# Nanobody variants against a DUF1292 domain-containing protein

The target is a DUF1292 domain-containing protein from Paenibacillaceae.

Target sequence: MTFQYPQSAPKPASVLHEHFGREIELLTDDGVEQSYHIKQEFVWGDITYVALQSEAMKAEDEVEFMRVISEQDEIELESIVDEDEWEAVSEAYDDLQFVNDERP

Starting nanobody, numbered sequentially along the chain: QVQLVESGGALVQPGGSLRLSCAASGRTDGVWQMRWYRQAPGKEREWVAYIELSTGSTLYEDSVKGRFTISRDDARNTVYLQMNSLKPEDTAVYYCAAIESRGYRIRTYWGQGTQVTVSS

Backbone model:
């Protein structure tokens, strides 16, 4: 159990959106290009998270959560393998969609 | 490595038109998008338009929809930005970028920029 809940509230972010717009293209492990809609970005603790949704995921009402690592001109997305972290991030995402939809 | 050279920036009157060009070289196999960004004085760089090279899909930032068109000439490895109905708020340095996606890594390669000034 390495995940610990941050003490601060999650805060909306726009790093990927400002850089890529509303969609991002990734090359899957099968070598297939896949488009994802960027549903929400947020910073929670010192970690940036993103919620991504492909068309297939939309049909199943699903979202994928990933950590965003940004250095210079490179962005890497990291899977969230810790189940407690994934659930916490999913809950934070839900809260941001409905309660805190105001932007500065 | 990937090299991008923009051209076409100029001083133009409001309501005028310009076409920017971005010649690209050195791209390898993979998933690539070509994009235009702009940076106005005192502001952060923002995306303007993109084209996904494998599908031809395009998308535009809301403030330029209907006025700007991104297009490509694959034989010349060149991407264009046609800018019509230019407004003073379009004044910025315009950057071409190539974005490579390799699994979960996304790398951005930048051009040097070309200045567009819309002023009466």
């Amino acid at each position: 159990m390495t995940f610990q809940y941050p003490q601060s509230a999650p805060k909306p972010a726009s790093v990927l959106h400002e850089h890529f717009g509303r969609e991002i293209e990734l090359l899957t492990d099968d070598g297939v290009e896949q488009s994802y809609h960027i549903k929400q970005e947020f910073v929670w603790g010192d970690i940036t998270y993103v919620a991504l949704q492909s068309e297939a995921m939309k049909a199943e009402d699903e979202v994928e959560f990933m950590r965003v690592i940004s250095e210079q001109d490179e962005i890497e997305l990291e899977s969230i393998v810790d189940e407690d972290e994934w659930e916490a991030v999913s809950e934070a995402y839900d809260d941001l969609q409905f309660v805190n939809d105001e932007r500065p | 490595q990937v090299q991008l050279v923009e051209s076409g920036g100029a001083l133009v009157q409001p309501g005028g038109s310009l076409r920017l060009s971005c010649a690209a070289s050195g791209r390898t196999d993979g998933v690539w998008q070509m994009r235009w960004y702009r940076q106005a004085p005192g502001k952060e760089r923002e995306w303007v338009a993109y084209i996904e090279l494998s599908t031809g899909s395009t998308l535009y930032e809301d403030s330029v929809k209907g006025r700007f068109t991104i297009s490509r000439d694959d034989a010349r490895n060149t991407v264009y930005l046609q800018m019509n109905s230019l407004k003073p708020e379009d004044t910025a340095v315009y950057y071409c970028a190539a974005i490579e996606s390799r699994g979960y890594r996304i790398r951005t390669y930048w051009g040097q920029g070309t200045q567009v000034t819309v002023s009466s």

All structures and changes in binding described here are computed predictions, not measurements.

## Arg35Met and Ile106Arg

The starting nanobody serves as the first lead. Its Arg35, in CDR1, hydrogen-bonds to the backbone of target His19 and Phe20. Its Ile106, in CDR3, rests against target Phe20, Ile24 and Leu26 and pairs backbones with Ile75.

With both swaps, the nanobody is predicted to bind more loosely, so neither is kept. No reliable pose emerges. Lost hydrogen bonds and a charge placed in a hydrophobic patch could each be responsible.

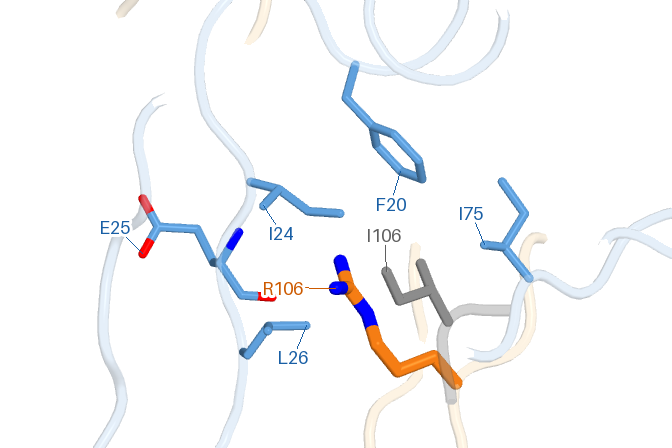
Ile106Arg laid onto the earlier pose, with the old side chain in gray, the new one in orange, and target Phe20, Ile24, Leu26 and Ile75 in blue. These views use one predicted model apiece and draw its polar contacts as dashes; only those that persist from model to model count as bonds in the text.

## Thr108Ser

Thr108 in CDR3 touches and hydrogen-bonds to target His19, while its backbone pairs with that of target Asp73.

The change hurts predicted binding and is dropped. The variant cannot be placed with confidence. Serine keeps the hydroxyl but lacks the methyl group, which may supply packing or help hold the backbone extended.

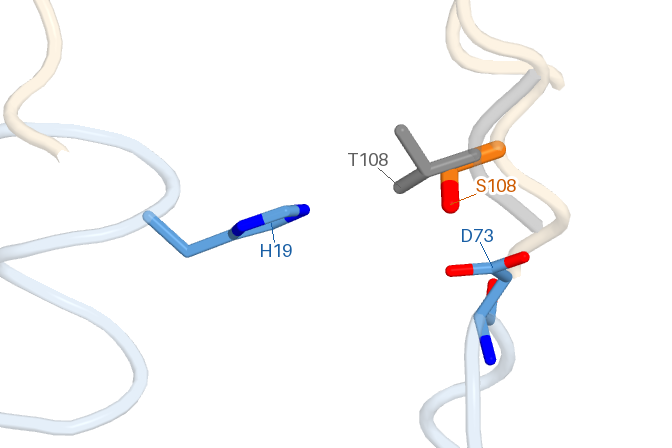
Thr108Ser laid onto the earlier pose, beside target His19 and Asp73.

## Ser101Lys

Ser101 in CDR3 hydrogen-bonds to the target backbone at Glu25 and Leu27.

When Ser101Lys is introduced into the current lead, modelled binding is weakened, and serine stays. The binding mode becomes uncertain. Although the target is acidic, a long lysine probably cannot reproduce the close backbone contacts of a small hydroxyl.

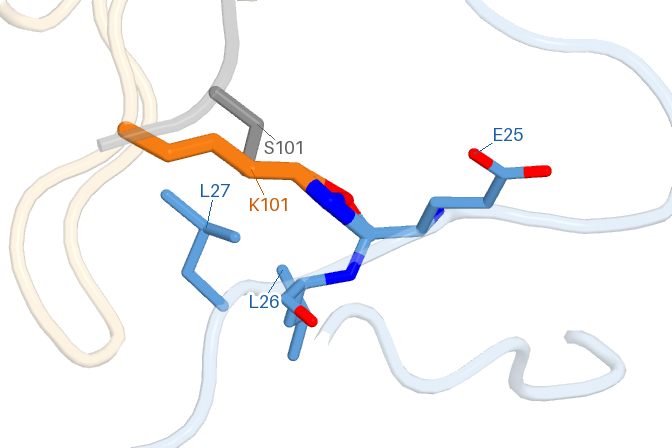
Ser101Lys with target Glu25, Leu26 and Leu27.

## Glu52Met and Gly103Thr

Glu52 in CDR2 lies against target Glu25 and near the like charge of target Glu33. Gly103 in CDR3 only grazes target Leu26 and Leu27.

Per the model, the pair probably does not alter affinity, and the lead is unchanged. Met52 still touches target Glu25 and Thr103 reaches target Asp29, but binder Arg105 loses its salt bridge to target Glu74. Gains and losses may cancel.

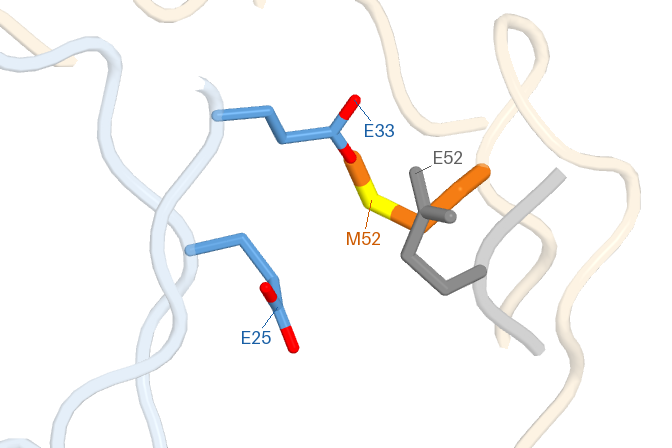
Glu52Met with target Glu25 and Glu33.

## Tyr104Met

Tyr104 in CDR3 sits against target Met66 and Leu77 and shares a backbone hydrogen bond with the latter.

When Tyr104Met is introduced, the predicted complex is weaker, so tyrosine remains. There is no dependable structure to inspect, but a flexible methionine may cover this hydrophobic surface less well than a broad, rigid ring.

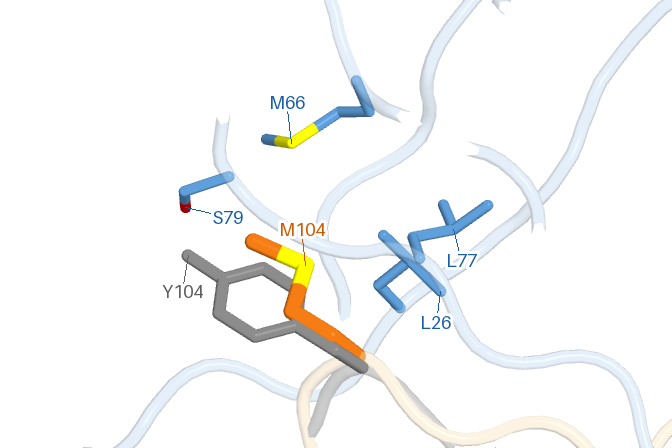
Tyr104Met with target Leu26, Met66, Leu77 and Ser79.

## Tyr50Phe and Ser54Thr

Both positions are in CDR2. Tyr50 lightly brushes target Phe20 and Glu23, and Ser54 hydrogen-bonds to target Glu33.

This variant is expected to bind more loosely and is set aside. Its placement is unresolved, so the cost could come from the hydroxyl removed at position 50, the methyl added at position 54, or both.

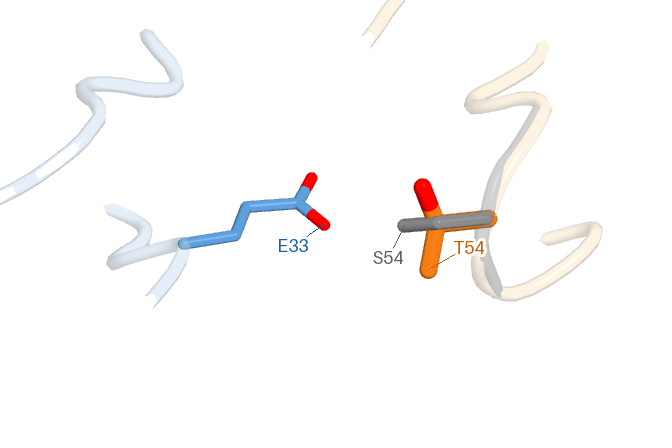
Ser54Thr laid onto the earlier pose, beside target Glu33.

## Ser101Met

This swap removes the CDR3 serine that hydrogen-bonds to the backbone of target Glu25 and Leu27.

The change is about neutral for predicted binding and is not adopted. Met101 gives up those bonds and leans on target Glu25 instead. Packing seems to compensate, which suggests that length alone was not lysine's problem.

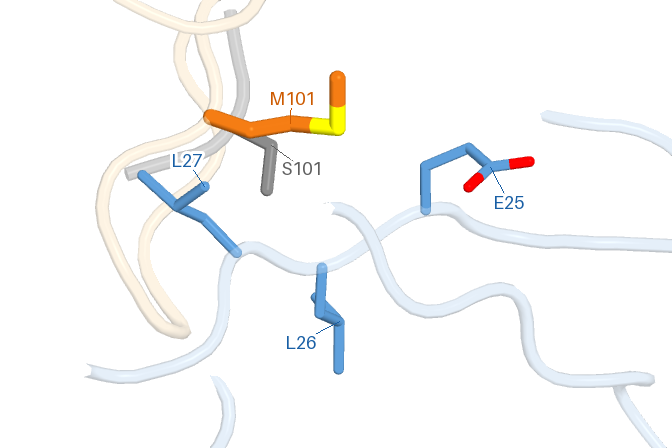
Ser101Met with target Glu25, Leu26 and Leu27.

## Glu52Leu

In the current lead, CDR2 still holds the acidic Glu52 against target Glu25 and close to target Glu33.

With Glu52Leu introduced, computed binding is improved, and the variant becomes the current lead. Leu52 contacts target Glu23 and Glu25. Binder Tyr50 gains hydrogen bonds to the backbone of target Phe20 and Glu23, and binder Leu53 meets target Glu33. Binder Val31 leaves target Leu27, and binder Ser101 loses its bond to target Glu25. Relief of charge repulsion probably helps. Methionine removed the same charge without a net gain, but it differs in shape and came with a second swap.

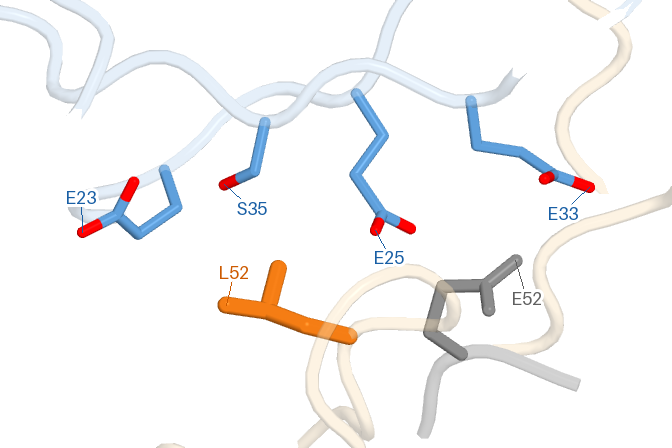
Glu52Leu with target Glu23, Glu25, Glu33 and Ser35.

## Leu52Tyr and Ser101Trp

Leu52 in CDR2 rests on target Glu23 and Glu25. Ser101 in CDR3 touches target Leu26 and Leu27 and bonds to the latter's backbone.

Per the model, the pair probably lowers affinity sharply, and it is discarded. No convincing pose is found. Two larger aromatic side chains may crowd the target strand, though their effects cannot be separated here.

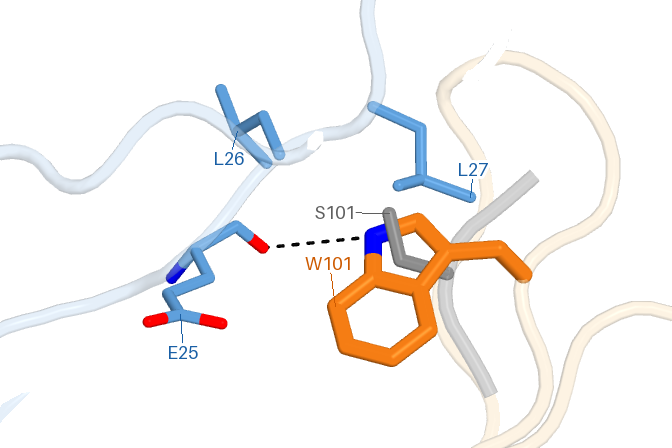
Ser101Trp with target Glu25, Leu26 and Leu27.

## Thr108Asn

Thr108 in CDR3 still packs against and hydrogen-bonds to target His19, with its backbone bonded to target Asp73.

With asparagine here, the modelled complex is far weaker, and threonine is retained. The pose is again uncertain. Since serine and asparagine are both polar, the position seems to need threonine's branched shape as well as hydrogen bonding.

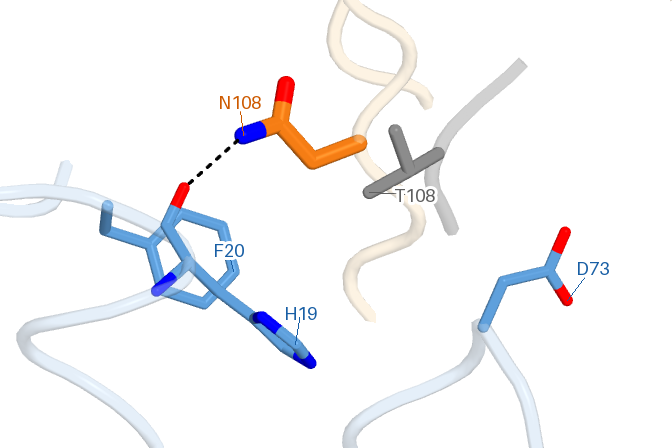
Thr108Asn with target His19, Phe20 and Asp73.

## Met34Val and Ser57Glu

Neither Met34 in CDR1 nor Ser57 in CDR2 makes a consistent contact with the target.

With these swaps, the nanobody is predicted to bind more tightly, and both are carried forward. Val34 has no steady contact either, and Glu57 sits near the like charge of target Glu23, so direct contacts do not explain the gain. The pose shifts, however, bringing binder Trp32 onto target Phe20, Ile24 and Glu25. Binder Tyr37, Trp47 and Tyr50 lose contacts with target His19, Gly21 and Phe20, respectively. The new tryptophan packing may outweigh these losses, but neither swap can be credited alone.

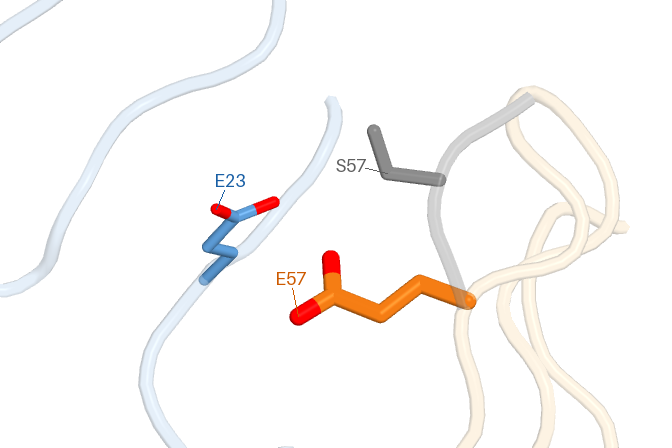
Ser57Glu with target Glu23.

## Trp32Phe

Trp32 in CDR1 now lies across target Phe20, Ile24 and Glu25.

The change badly hurts predicted binding, so tryptophan stays. The variant has no well-defined pose. A smaller ring probably cannot span the same surface, and it also lacks the indole's hydrogen-bond donor.

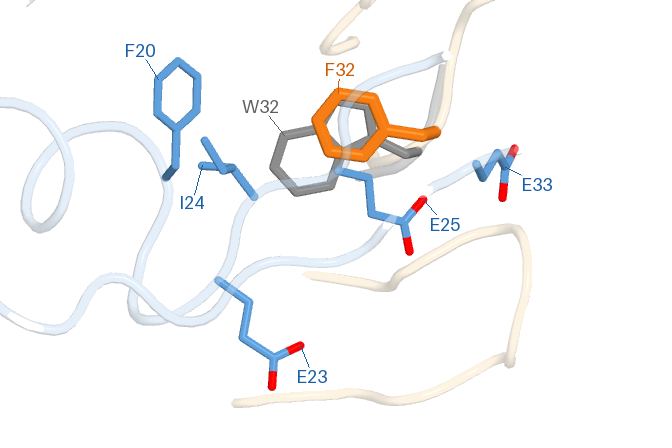
Trp32Phe with target Phe20, Ile24 and Glu25.

## Arg35His and Arg107Lys

Arg35 in CDR1 now hydrogen-bonds to the backbone of target Glu18 and His19 and leans on Phe20 in the same helix. Arg107 in CDR3 only skims target Asp73 and Glu74.

When both swaps enter the current lead, modelled binding is greatly weakened, and neither is kept. Lys107 stays peripheral, while His35 hardly reaches target His19. Binder Trp32 and Gln33 lose contacts with target Phe20, and binder Tyr50 with target Gly21, though binder Ser101 gains a bond to target Leu27. The contacts point toward position 35 without isolating it.

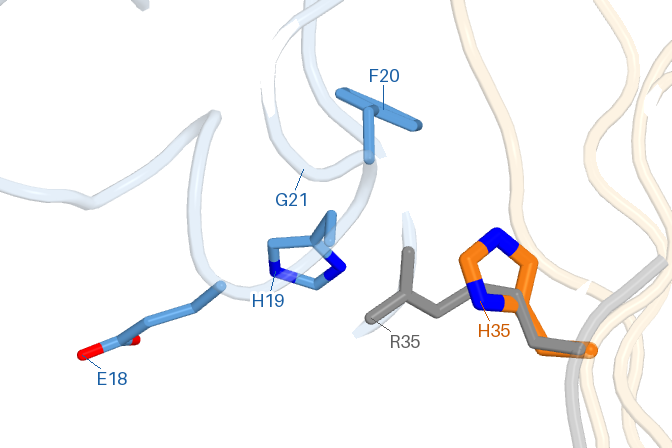
Arg35His with target Glu18, His19, Phe20 and Gly21.

## Ser101Thr

In the current lead, Ser101 of CDR3 bonds to the backbone of target Glu25 and touches target Leu26.

Per the model, Ser101Thr probably lowers affinity, and it is dropped. Thr101 keeps the packing but loses the hydrogen bond. Binder Val31 and Tyr37 gain contacts, while binder Trp32 comes off target Phe20, Ile24 and Glu25. Branching next to the backbone may nudge the nanobody out of its preferred position.

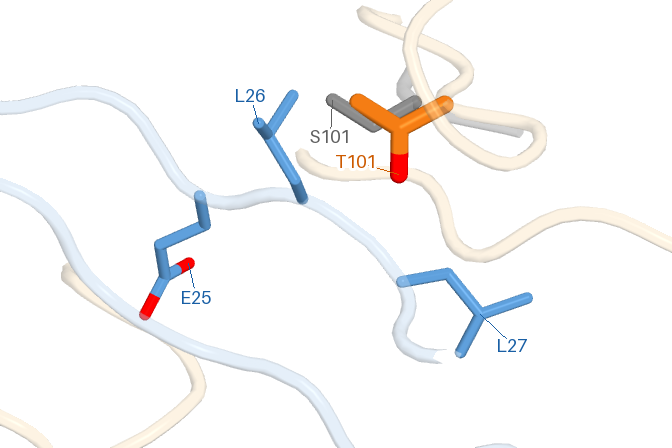
Ser101Thr with target Glu25, Leu26 and Leu27.

## Arg35Asn

This single swap replaces the CDR1 arginine that bonds to the backbone of target Glu18 and His19 and lies against target Phe20.

With Arg35Asn, the computed complex is much weaker, so arginine remains. Asn35 keeps only the bond to target His19, and binder Gln33 loses its bond to target Phe20. New contacts from binder Ser101 and Ile106 do not compensate. Arginine's reach and charge likely suit the backbone carbonyls at this helix end, and neither asparagine nor histidine matches them.

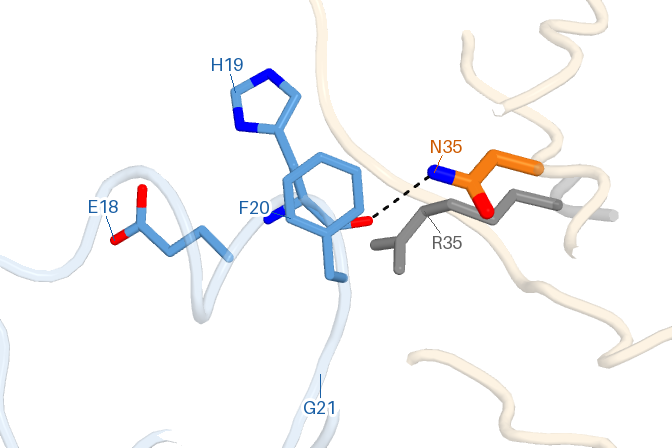
Arg35Asn with target Glu18, His19, Phe20 and Gly21.

## Ser54Arg

Ser54 in CDR2 now hydrogen-bonds to target Glu25.

With Ser54Arg, the nanobody is expected to bind more tightly, and it becomes the current lead. Arg54 forms a salt bridge with target Glu25 and a hydrogen bond with target Ser35. A long, positive side chain plausibly complements this acidic surface while reaching a second partner.

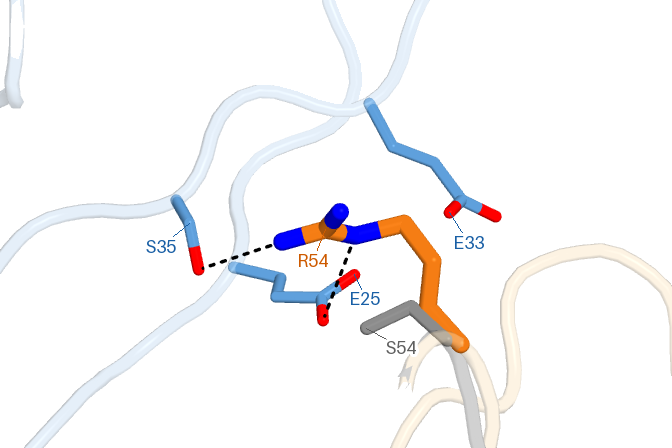
Ser54Arg with target Glu25, Glu33 and Ser35.

## Tyr50Ile and Tyr104Lys

Tyr50 in CDR2 rests on target Gly21. Tyr104 in CDR3 covers target Leu26, Met66 and Leu77 and pairs backbones with Leu77.

The double change severely hurts predicted binding and is discarded. Ile50 makes no lasting contact. Lys104 keeps its contacts with target Met66 and Leu77 and adds a hydrogen bond to Ser79, but loses Leu26. Binder Trp32 also leaves target Phe20. Reduced aromatic packing at either swapped position could explain the result.

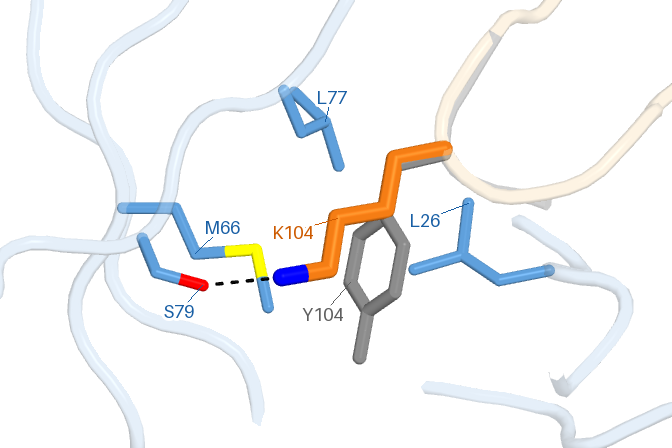
Tyr104Lys with target Leu26, Met66, Leu77 and Ser79.

## Leu52Tyr and Ile99Ala

Leu52 in CDR2 now makes only glancing contact with target Glu23. Ile99 in CDR3 touches target Phe20.

When the pair is introduced, predicted binding is improved, and both swaps join the current lead. Tyr52 lies against target Glu23 and hydrogen-bonds to the backbone of target Phe20, Arg22 and Glu23. Ala99 still touches target Phe20, and binder Gln33 now packs there too. The new bonds may help, and alanine may leave room for a closer fit. Leu52Tyr fared poorly alongside Ser101Trp in an earlier lead, so the accompanying swap or the pose appears to matter.

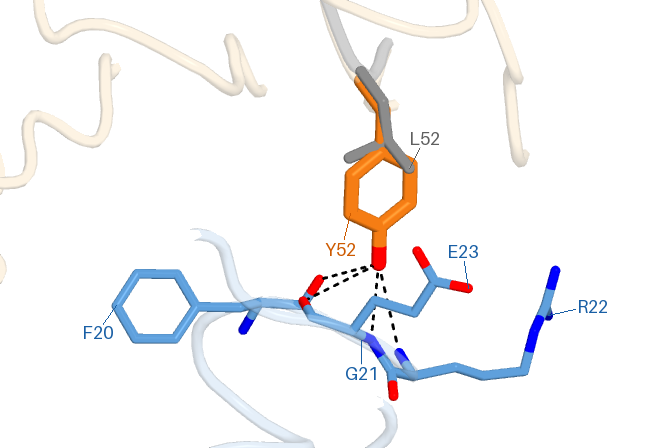
Leu52Tyr with target Phe20, Gly21, Arg22 and Glu23.

## Arg105Ala and Ile106Lys

In CDR3, Arg105 forms a salt bridge with target Glu74. Ile106 nestles among target Phe20, Ile24 and Leu26 and pairs backbones with target Ile75.

Per the model, these swaps probably lower affinity a great deal, and the lead stands. No trustworthy pose results. As with Ile106Arg, a charge is directed at a hydrophobic patch, although removing the salt bridge may also contribute.

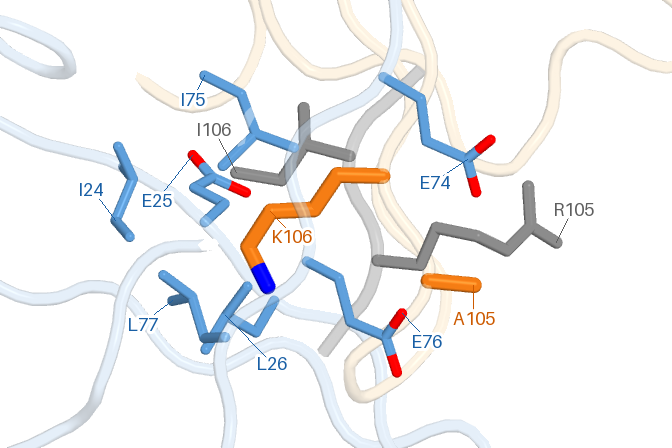
Ile106Lys and Arg105Ala laid onto the earlier pose, with target Ile24, Leu26, Glu74 and Ile75.

## Met34Val, Glu52Tyr, Ser54Arg, Ser57Glu and Ile99Ala together

The best design overall carries these swaps. It is predicted to bind far better than the starting nanobody, and its interface is modelled with confidence. In this complex, binder Glu57 forms a salt bridge with target Arg22.

Final sequence: QVQLVESGGALVQPGGSLRLSCAASGRTDGVWQVRWYRQAPGKEREWVAYIYLRTGETLYEDSVKGRFTISRDDARNTVYLQMNSLKPEDTAVYYCAAAESRGYRIRTYWGQGTQVTVSS

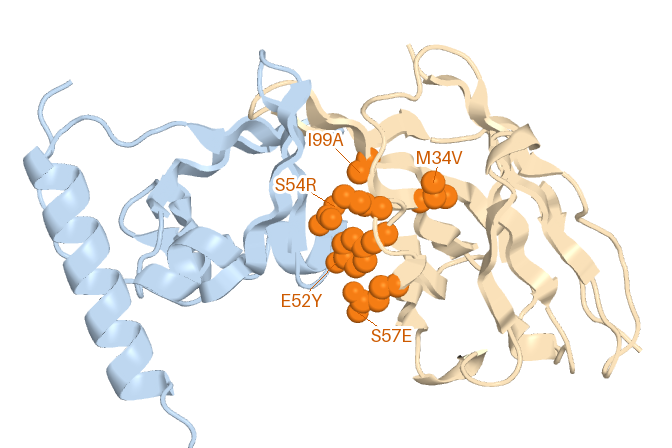
The whole final complex, with the target in pale blue, the binder in pale orange and the side chains that differ from the start as orange spheres.

## What this target wants from a binder

The predictions favor hydrophobic cover for target Phe20, Ile24, Leu26, Met66 and Leu77. On the binder, that means tryptophan at 32, an aromatic ring at 104 and probably a nonpolar side chain at 106. CDR3 also pairs its backbone with target Leu27, Leu77, Ile75 and Asp73, through binder positions 103, 104, 106 and 108.

Around this core, the predictions favor binder Arg35 for the backbone near target His19, Arg54 for target Glu25, and threonine at 108. Binder Tyr52 is favored together with Ala99, and Val34 together with Glu57. Serine suits binder position 101, where methionine is tolerated in the starting design but lysine and threonine are disfavored.

The changes to avoid are shrinking binder Trp32 or Arg35, removing the ring at 104, and leaving an acid at 52 among the target's glutamates. Charging position 106, placing tryptophan at 101 and replacing Tyr50 or Arg105 also look unfavorable, though that evidence comes only from paired swaps.